# Side-chain edits in a minibinder against an S-protein homolog

The target is an S-protein homolog from Phaseoleae.

Target sequence: MLKSLVTIIVFLLIVRAQDDLGDDSIFDGRKTVCVLNGMNDDILVYLHCQSRYNDLGQHVLAVGEYQEWSFRDNIRDTTLFWCTMDAGKVHASFQVYRAEIEEKLCDSQCNRTLTNDGGYFYDQFHGYWEKRLSWYIP

Starting binder sequence: MVRVELERRGEKDYRLDVEIRNDGQPGIIQRFHILIDADSEEEARRQAEARVRYYEEIVRALQ

Backbone model:
Amino acid sequence: MLKSLVTIIVFLLIVRAQDDLGDDSIFDGRKTVCVLNGMNDDILVYLHCQSRYNDLGQHVLAVGEYQEWSFRDNIRDTTLFWCTMDAGKVHASFQVYRAEIEEKLCDSQCNRTLTNDGGYFYDQFHGYWEKRLSWYIP
Amino acid sequence: MVRVELERRGEKDYRLDVEIRNDGQPGIIQRFHILIDADSEEEARRQAEARVRYYEEIVRALQ
């Protein structure tokens, strides 16, 4: 019967409206990377992120604080941001954003959470957190 | 360009909201906040100004 069709049409309109509100990356092209201190104690995260052409400076994140930045990927899809982190006894260097990889994992919001267990990257297309970084003490 | 707003959150607890826009290509927009522990509003403003100068220097070095 056609009542299911009306429900489907309304659902599609709602989904389309959310897409319009959530992201318009085709010509704007901007990505936002957000790095959150998700530690489960009072550990400060000292974070220094940069790319070849841009130094974002040193930041100190208390638990629950974050740093975010937005940019457009370069024409060759070679944009790379890397970070150094000091948190308690942990010292790490890692790639926080690499265009070749992240095009498959985030559309516009590339969320990262730094935890005692490791670094988690949000897969925006599948809706879950993936552990991408493991810490070791030098 | 660096824009900031300083807000008192408690007796000696201040928050500096920061937005940094680089004019280069690609342009980068960065947002974060800094917690400032200061005995007075005057000291909080001095600490905020020092942090602003640091980020302004970074922005100029990229241009």

All structures here are modeled, and the effects on binding are estimates that have not been tested by experiment.

## Arg31 to Lys

In terms of binding the target, Arg31 to Lys is predicted to leave the binder on par with the starting design, which remains the current lead. Binder residue 31 lies in the third strand, where it hydrogen bonds, backbone to backbone, with target Glu68 and also rests against that residue. Lysine keeps both interactions, as is reasonable for another long, positively charged side chain.

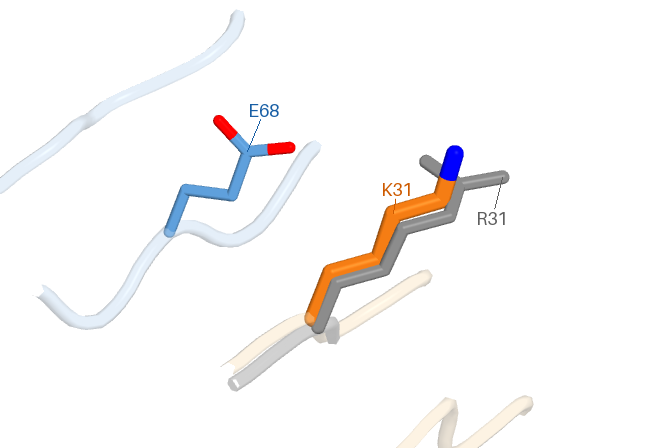
Arg31 to Lys beside target Glu68, with the old side chain in gray, the new one in orange and the target residue in blue. Throughout, dashed lines are the polar contacts of just the one model drawn; the text goes by what most predictions agree on, which may be fewer bonds.

## Ile58 to Val

The Ile58 to Val variant is expected to bind about as well as the current lead. Ile58, in the binder's helix, only grazes target Gly57, whereas valine settles against it. Both side chains are branched and nonpolar, and the small adjustment in fit appears to matter little. The edit is not kept.

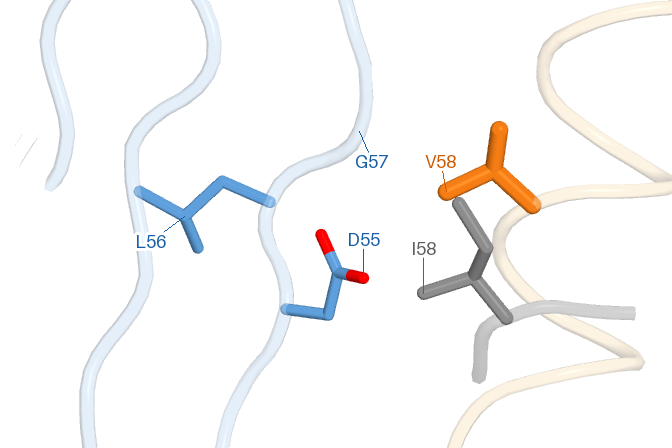
Ile58 to Val, with target Asp55, Leu56 and Gly57.

## Ile28 to Gln

Against the target, Ile28 to Gln makes for a worse predicted binder than the current lead. Ile28 sits in the binder loop just before the third strand and lies against target Asn54. With glutamine, the binder cannot be placed reliably on the target, so no new contacts can be described. A flexible, polar side chain may be a poor substitute for the compact nonpolar surface of isoleucine.

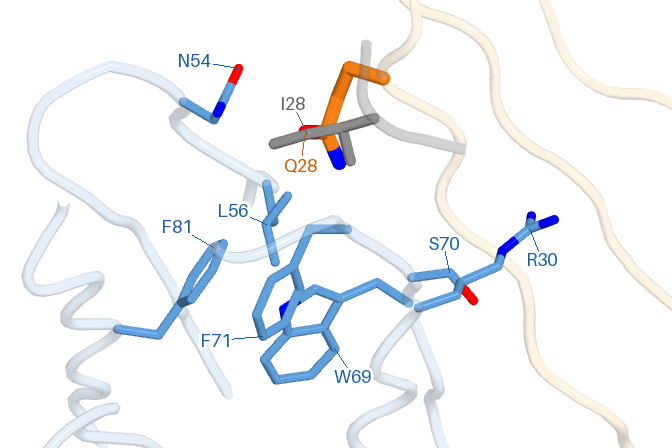
Ile28 to Gln, with target residues including Asn54, Leu56, Trp69 and Phe71.

## Ile28 to Tyr

In predicted binding, Ile28 to Tyr makes the binder inferior to the current lead. The arrangement in which isoleucine meets target Asn54 again gives way to an uncertain placement. Tyrosine offers ample nonpolar surface, but as a large, flat ring. Taken with the glutamine result, this suggests that the size and shape of isoleucine matter along with its hydrophobicity. The binder keeps Ile28.

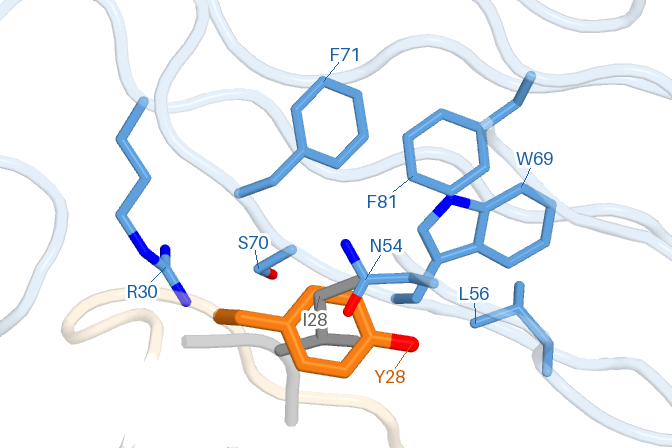
Ile28 to Tyr, with target residues including Asn54, Trp69, Phe71 and Phe81.

## Tyr54 to Asn

For the Tyr54 to Asn variant, the prediction is weaker binding than the current lead. Tyr54 reaches from the binder's helix to hydrogen bond with the backbone of target Gln58. With asparagine, the model finds no dependable bound arrangement. Asparagine can also form hydrogen bonds, but it is much shorter and probably cannot span the same gap. Tyrosine is retained.

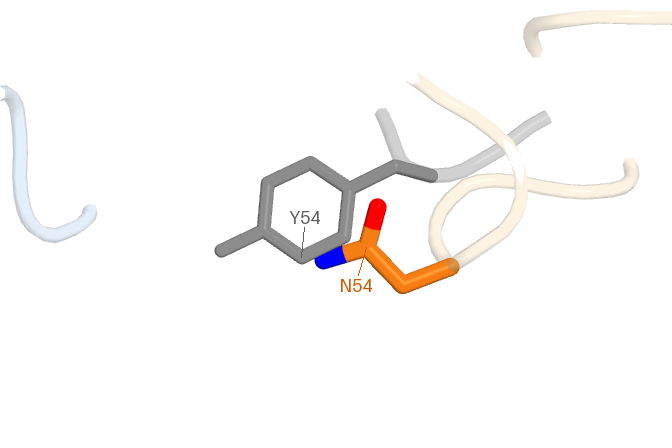
Tyr54 to Asn, with the old binder laid onto the new pose and no target residue close enough to draw.

## Phe32 to Ala

Against the target, Phe32 to Ala is predicted to make a far better binder, and this variant becomes the current lead. Phe32, in the binder's third strand, lies against target His59, while alanine only brushes target His59 and Tyr66. The gains appear at the neighboring positions. Binder Arg31 forms a salt bridge with target Glu68, binder His33 makes a backbone-to-backbone hydrogen bond with target Tyr66, and binder Ile34 comes into contact with target Glu65.

A likely explanation is that the phenyl ring acts as a spacer, and that replacing it with a small side chain lets the binder and target strands pair over a longer stretch. A residue can touch the target and still obstruct a better fit.

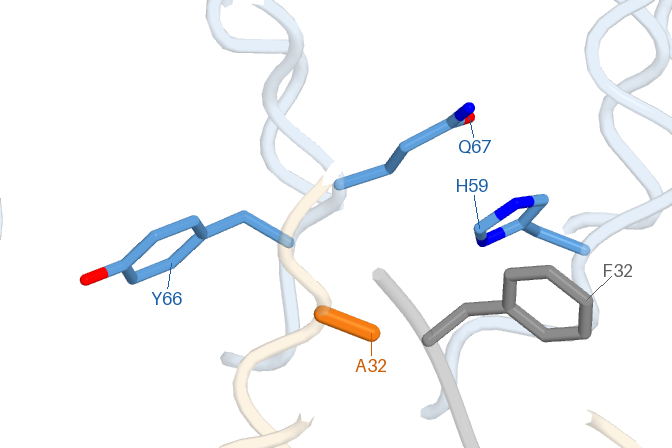
Phe32 to Ala, with target His59, Tyr66 and Gln67.

## Ile34 to Pro

In terms of modeled binding, Ile34 to Pro makes the binder far inferior to the current lead, and the edit is dropped. Proline retains only a trace of isoleucine's contact with target Glu65, and the salt bridge from binder Arg31 to target Glu68 disappears. Binder Tyr54 gains a hydrogen bond to the backbone of target Val60, and binder Ile58 meets target His59, but these do not compensate.

Proline lacks an amide hydrogen and restricts backbone rotation. It plausibly distorts the binder's third strand, the very segment that pairs with the target.

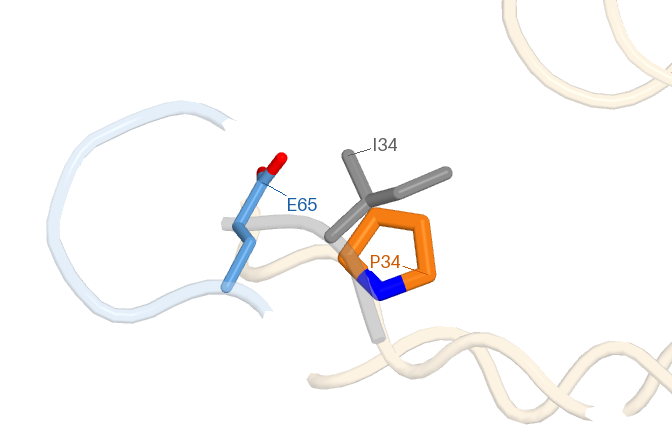
Ile34 to Pro beside target Glu65.

## His33 to Met

The His33 to Met variant is computed to bind the target better, and it becomes the current lead. In the binder's third strand, His33 pairs its backbone with target Tyr66, lies against that residue and makes a further hydrogen bond to it. Methionine gives up the further bond while preserving the pairing and the packing. Its flexible, sulfur-containing side chain may suit the aromatic ring better, and it is generally less costly to remove from water than histidine.

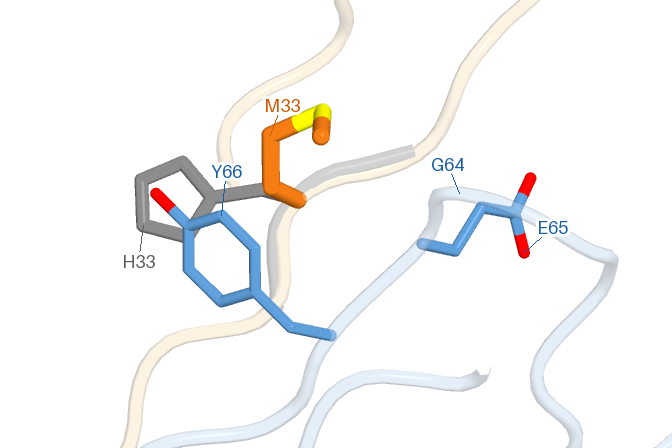
His33 to Met, with the old binder laid onto the new pose beside target Gly64, Glu65 and Tyr66.

## Val4 to Gly

Against the target, Val4 to Gly makes for a better predicted binder, and the edit joins Ala32 and Met33 in the current lead. Position 4 belongs to the binder's first strand, and neither residue there has a stable contact with the target. Elsewhere, binder Tyr55 gains a hydrogen bond to target His59, while binder Leu62 loses contact with target Leu56. The effect is presumably indirect, perhaps a small shift within the binder's fold, and the contacts alone do not explain it.

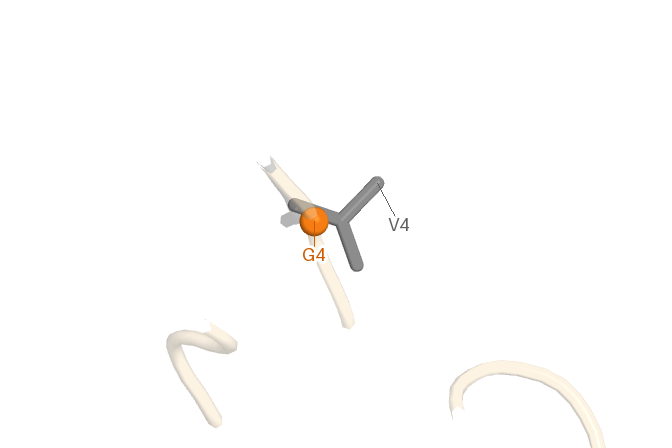
Val4 to Gly, with the old binder laid onto the new pose and no target residue near enough to show.

## Arg31 to Lys in the edited binder

As for binding the target, Arg31 to Lys is expected to leave the binder level with the current lead. Arginine now has a salt bridge to target Glu68, which it lacks in the starting design. Lysine loses that bridge but maintains the backbone hydrogen bond and the packing. The charge pairing therefore seems to contribute little, and arginine stays in place.

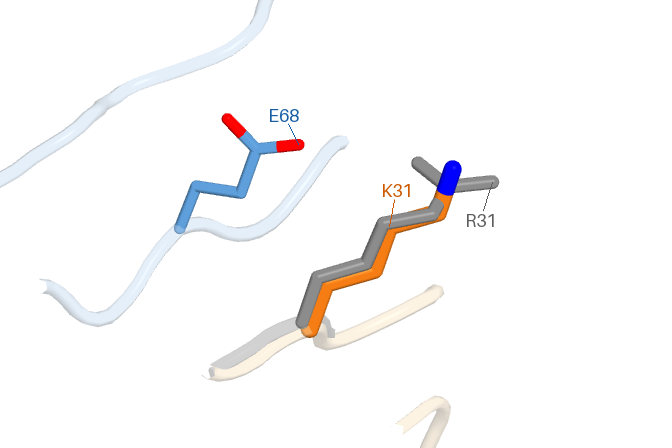
Arg31 to Lys beside target Glu68.

## Arg31 to Ala

With the Arg31 to Ala variant, predicted binding is far worse than that of the current lead. All of this position's interactions with target Glu68 vanish, and the binder docks differently, with its Ala31 making a backbone hydrogen bond to target Asn111 and touching target Tyr122. Since lysine manages without the salt bridge, the likelier cause is the loss of side-chain contact that helps hold the strands in register. The edit is rejected.

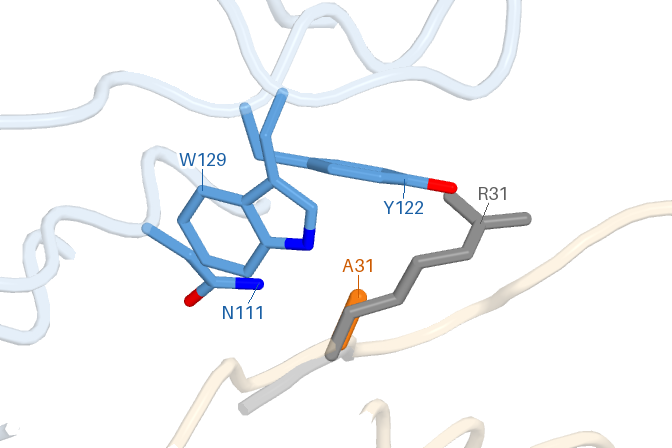
Arg31 to Ala, with the old binder laid onto the new pose near target Asn111, Tyr122 and Trp129.

## Ile34 to Arg

Against the target, Ile34 to Arg gives essentially unchanged predicted binding, so the current lead stands. Arginine preserves the contact with target Glu65 and adds a salt bridge to it. However, Arg51 in the binder's helix loses its own bridge to that glutamate and its hydrogen bond to the backbone of target Val60. The bond between binder Tyr55 and target His59 also goes. The new charge appears to take over an existing partner, with no net benefit.

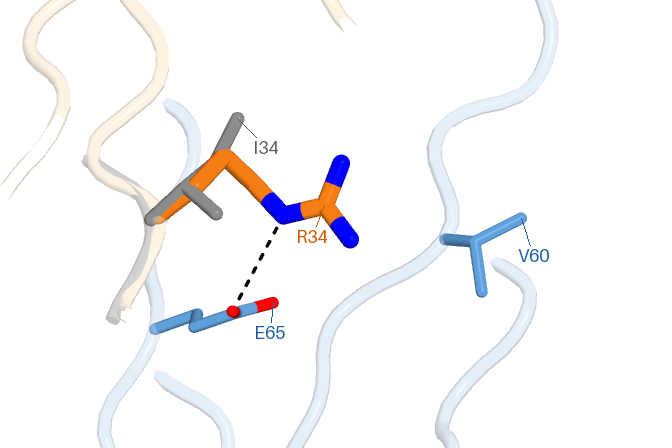
Ile34 to Arg, with target Val60 and Glu65.

## Ile34 to Lys

In computed binding, Ile34 to Lys puts the binder on par with the current lead and is not carried forward. Lysine lies against target Glu65, forms a salt bridge with it and hydrogen bonds to the backbone of target Val60. Binder Arg51 loses those same polar interactions, and binder Tyr55 again loses its bond to target His59. As with arginine, the gains and losses seem to cancel, which is why a new contact must be weighed against whatever it displaces.

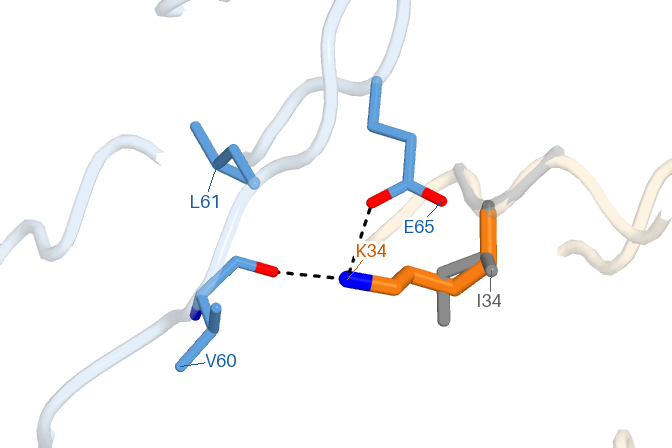
Ile34 to Lys, with target Val60, Leu61 and Glu65.

## Leu62 to His

The Leu62 to His variant is predicted to bind much as the current lead does. Near the end of the binder's helix, Leu62 rests against target Asp55. Histidine touches both Asp55 and Gly57 of the target, while the salt bridge between binder Arg51 and target Glu65 is lost. This target loop apparently accepts either a nonpolar or a polar neighbor, and leucine is retained.

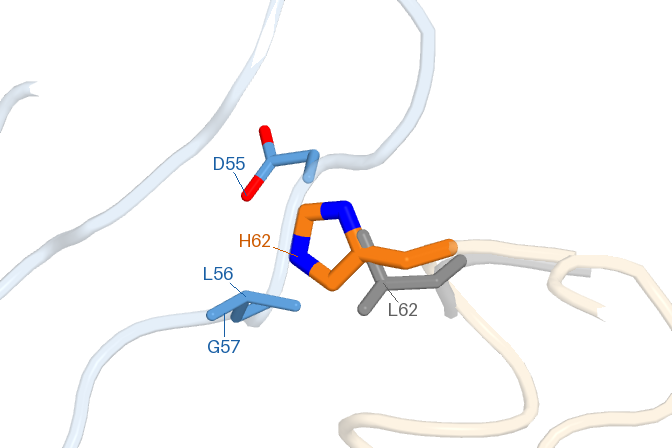
Leu62 to His, with target Asp55, Leu56 and Gly57.

## Arg31 to Asn

Against the target, Arg31 to Asn makes for a binder of about the same predicted strength, leaving the current lead in place. Asparagine cannot form the salt bridge, yet it keeps the backbone hydrogen bond and the packing with target Glu68. Neither positive charge nor great length seems necessary here. Arginine, lysine and asparagine all offer a polar side chain that extends beyond alanine's methyl group, which may be enough to support the pairing.

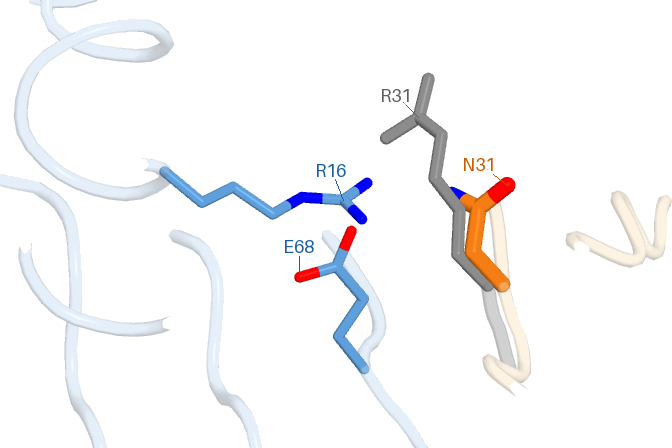
Arg31 to Asn, with target Arg16 and Glu68.

## Ile34 to Leu

In terms of binding the target, Ile34 to Leu is modeled as equivalent to the current lead and is not adopted. Leucine, an isomer of isoleucine, also lies against target Glu65. Binder Arg31 loses its salt bridge to target Glu68, and binder Arg51 its hydrogen bond to the backbone of target Val60. These losses carry no evident cost, further suggesting that neither interaction is essential.

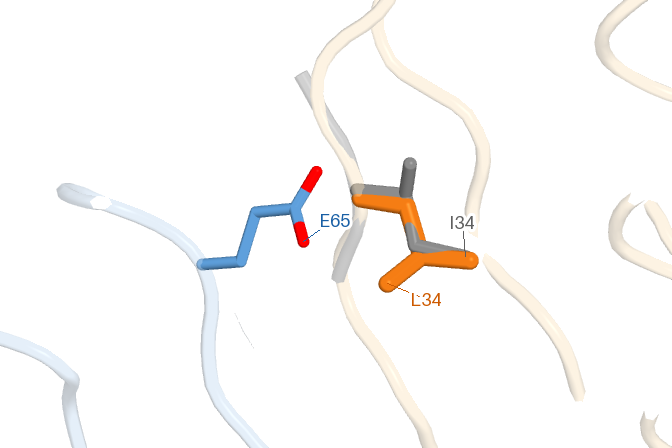
Ile34 to Leu beside target Glu65.

## Ile34 to Val

For the Ile34 to Val variant, expected binding is about the same, and the current lead is unchanged. The shorter valine scarcely reaches target Glu65, and binder Tyr55 loses its hydrogen bond to target His59. Proline has similarly faint contact at this position but fares far worse, albeit in an earlier lead. The comparison points to backbone geometry as the probable source of proline's penalty.

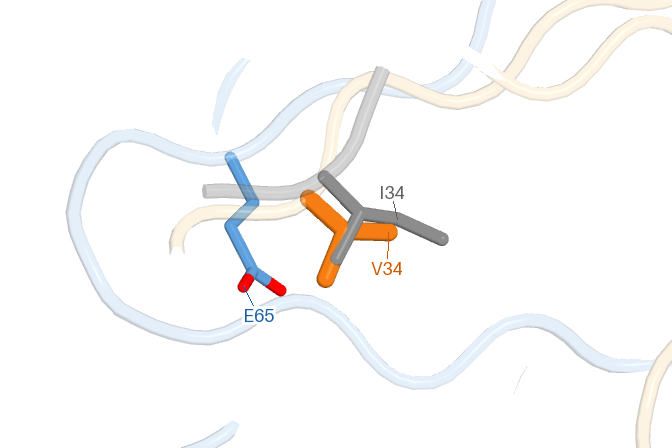
Ile34 to Val beside target Glu65.

## The design with Val4 to Gly, Phe32 to Ala and His33 to Met

The best design overall combines these edits. It is predicted to bind far better than the starting design, and its interface is modeled with confidence.

Final binder sequence: MVRGELERRGEKDYRLDVEIRNDGQPGIIQRAMILIDADSEEEARRQAEARVRYYEEIVRALQ

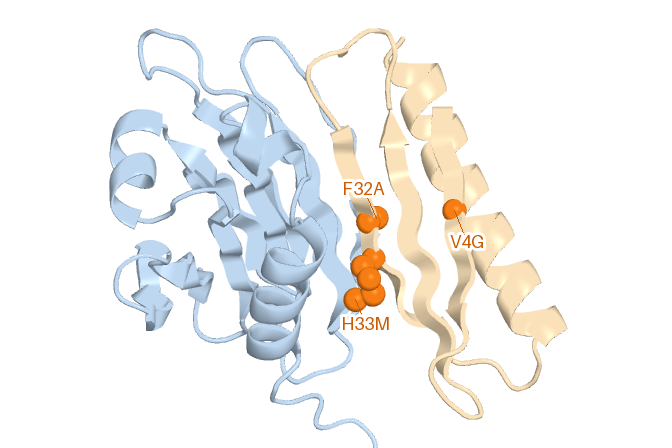
The whole final complex, with the target in pale blue, the binder in pale orange and the side chains that differ from the start as orange spheres.

## What this target wants from a binder

The predictions favor an interface built on strand pairing, with the backbones of binder residues 29, 31 and 33 bonded to target Ser70, Glu68 and Tyr66, respectively. Within that stretch, binder Gln30 contacts target Leu56, His59, Gln67 and Trp69, although no variant tests its importance. The binder's helix adds contacts along target residues 55 to 60.

On the binder, the largest predicted gain comes from a small side chain, alanine, at position 32. Methionine is favored over histidine at 33, beside the target's aromatic Tyr66. Binder position 31 accepts arginine, lysine or asparagine, while 34 tolerates both aliphatic and positively charged residues. The models also prefer branched, nonpolar isoleucine at 28, the long hydrogen-bonding reach of tyrosine at 54 and, for unclear reasons, glycine over valine at 4.

The predictions disfavor bulky phenylalanine at binder position 32, alanine at 31, proline at 34, glutamine or tyrosine at 28, and asparagine at 54. They show no advantage in adding a salt bridge to target Glu65 when it merely replaces the one from binder Arg51.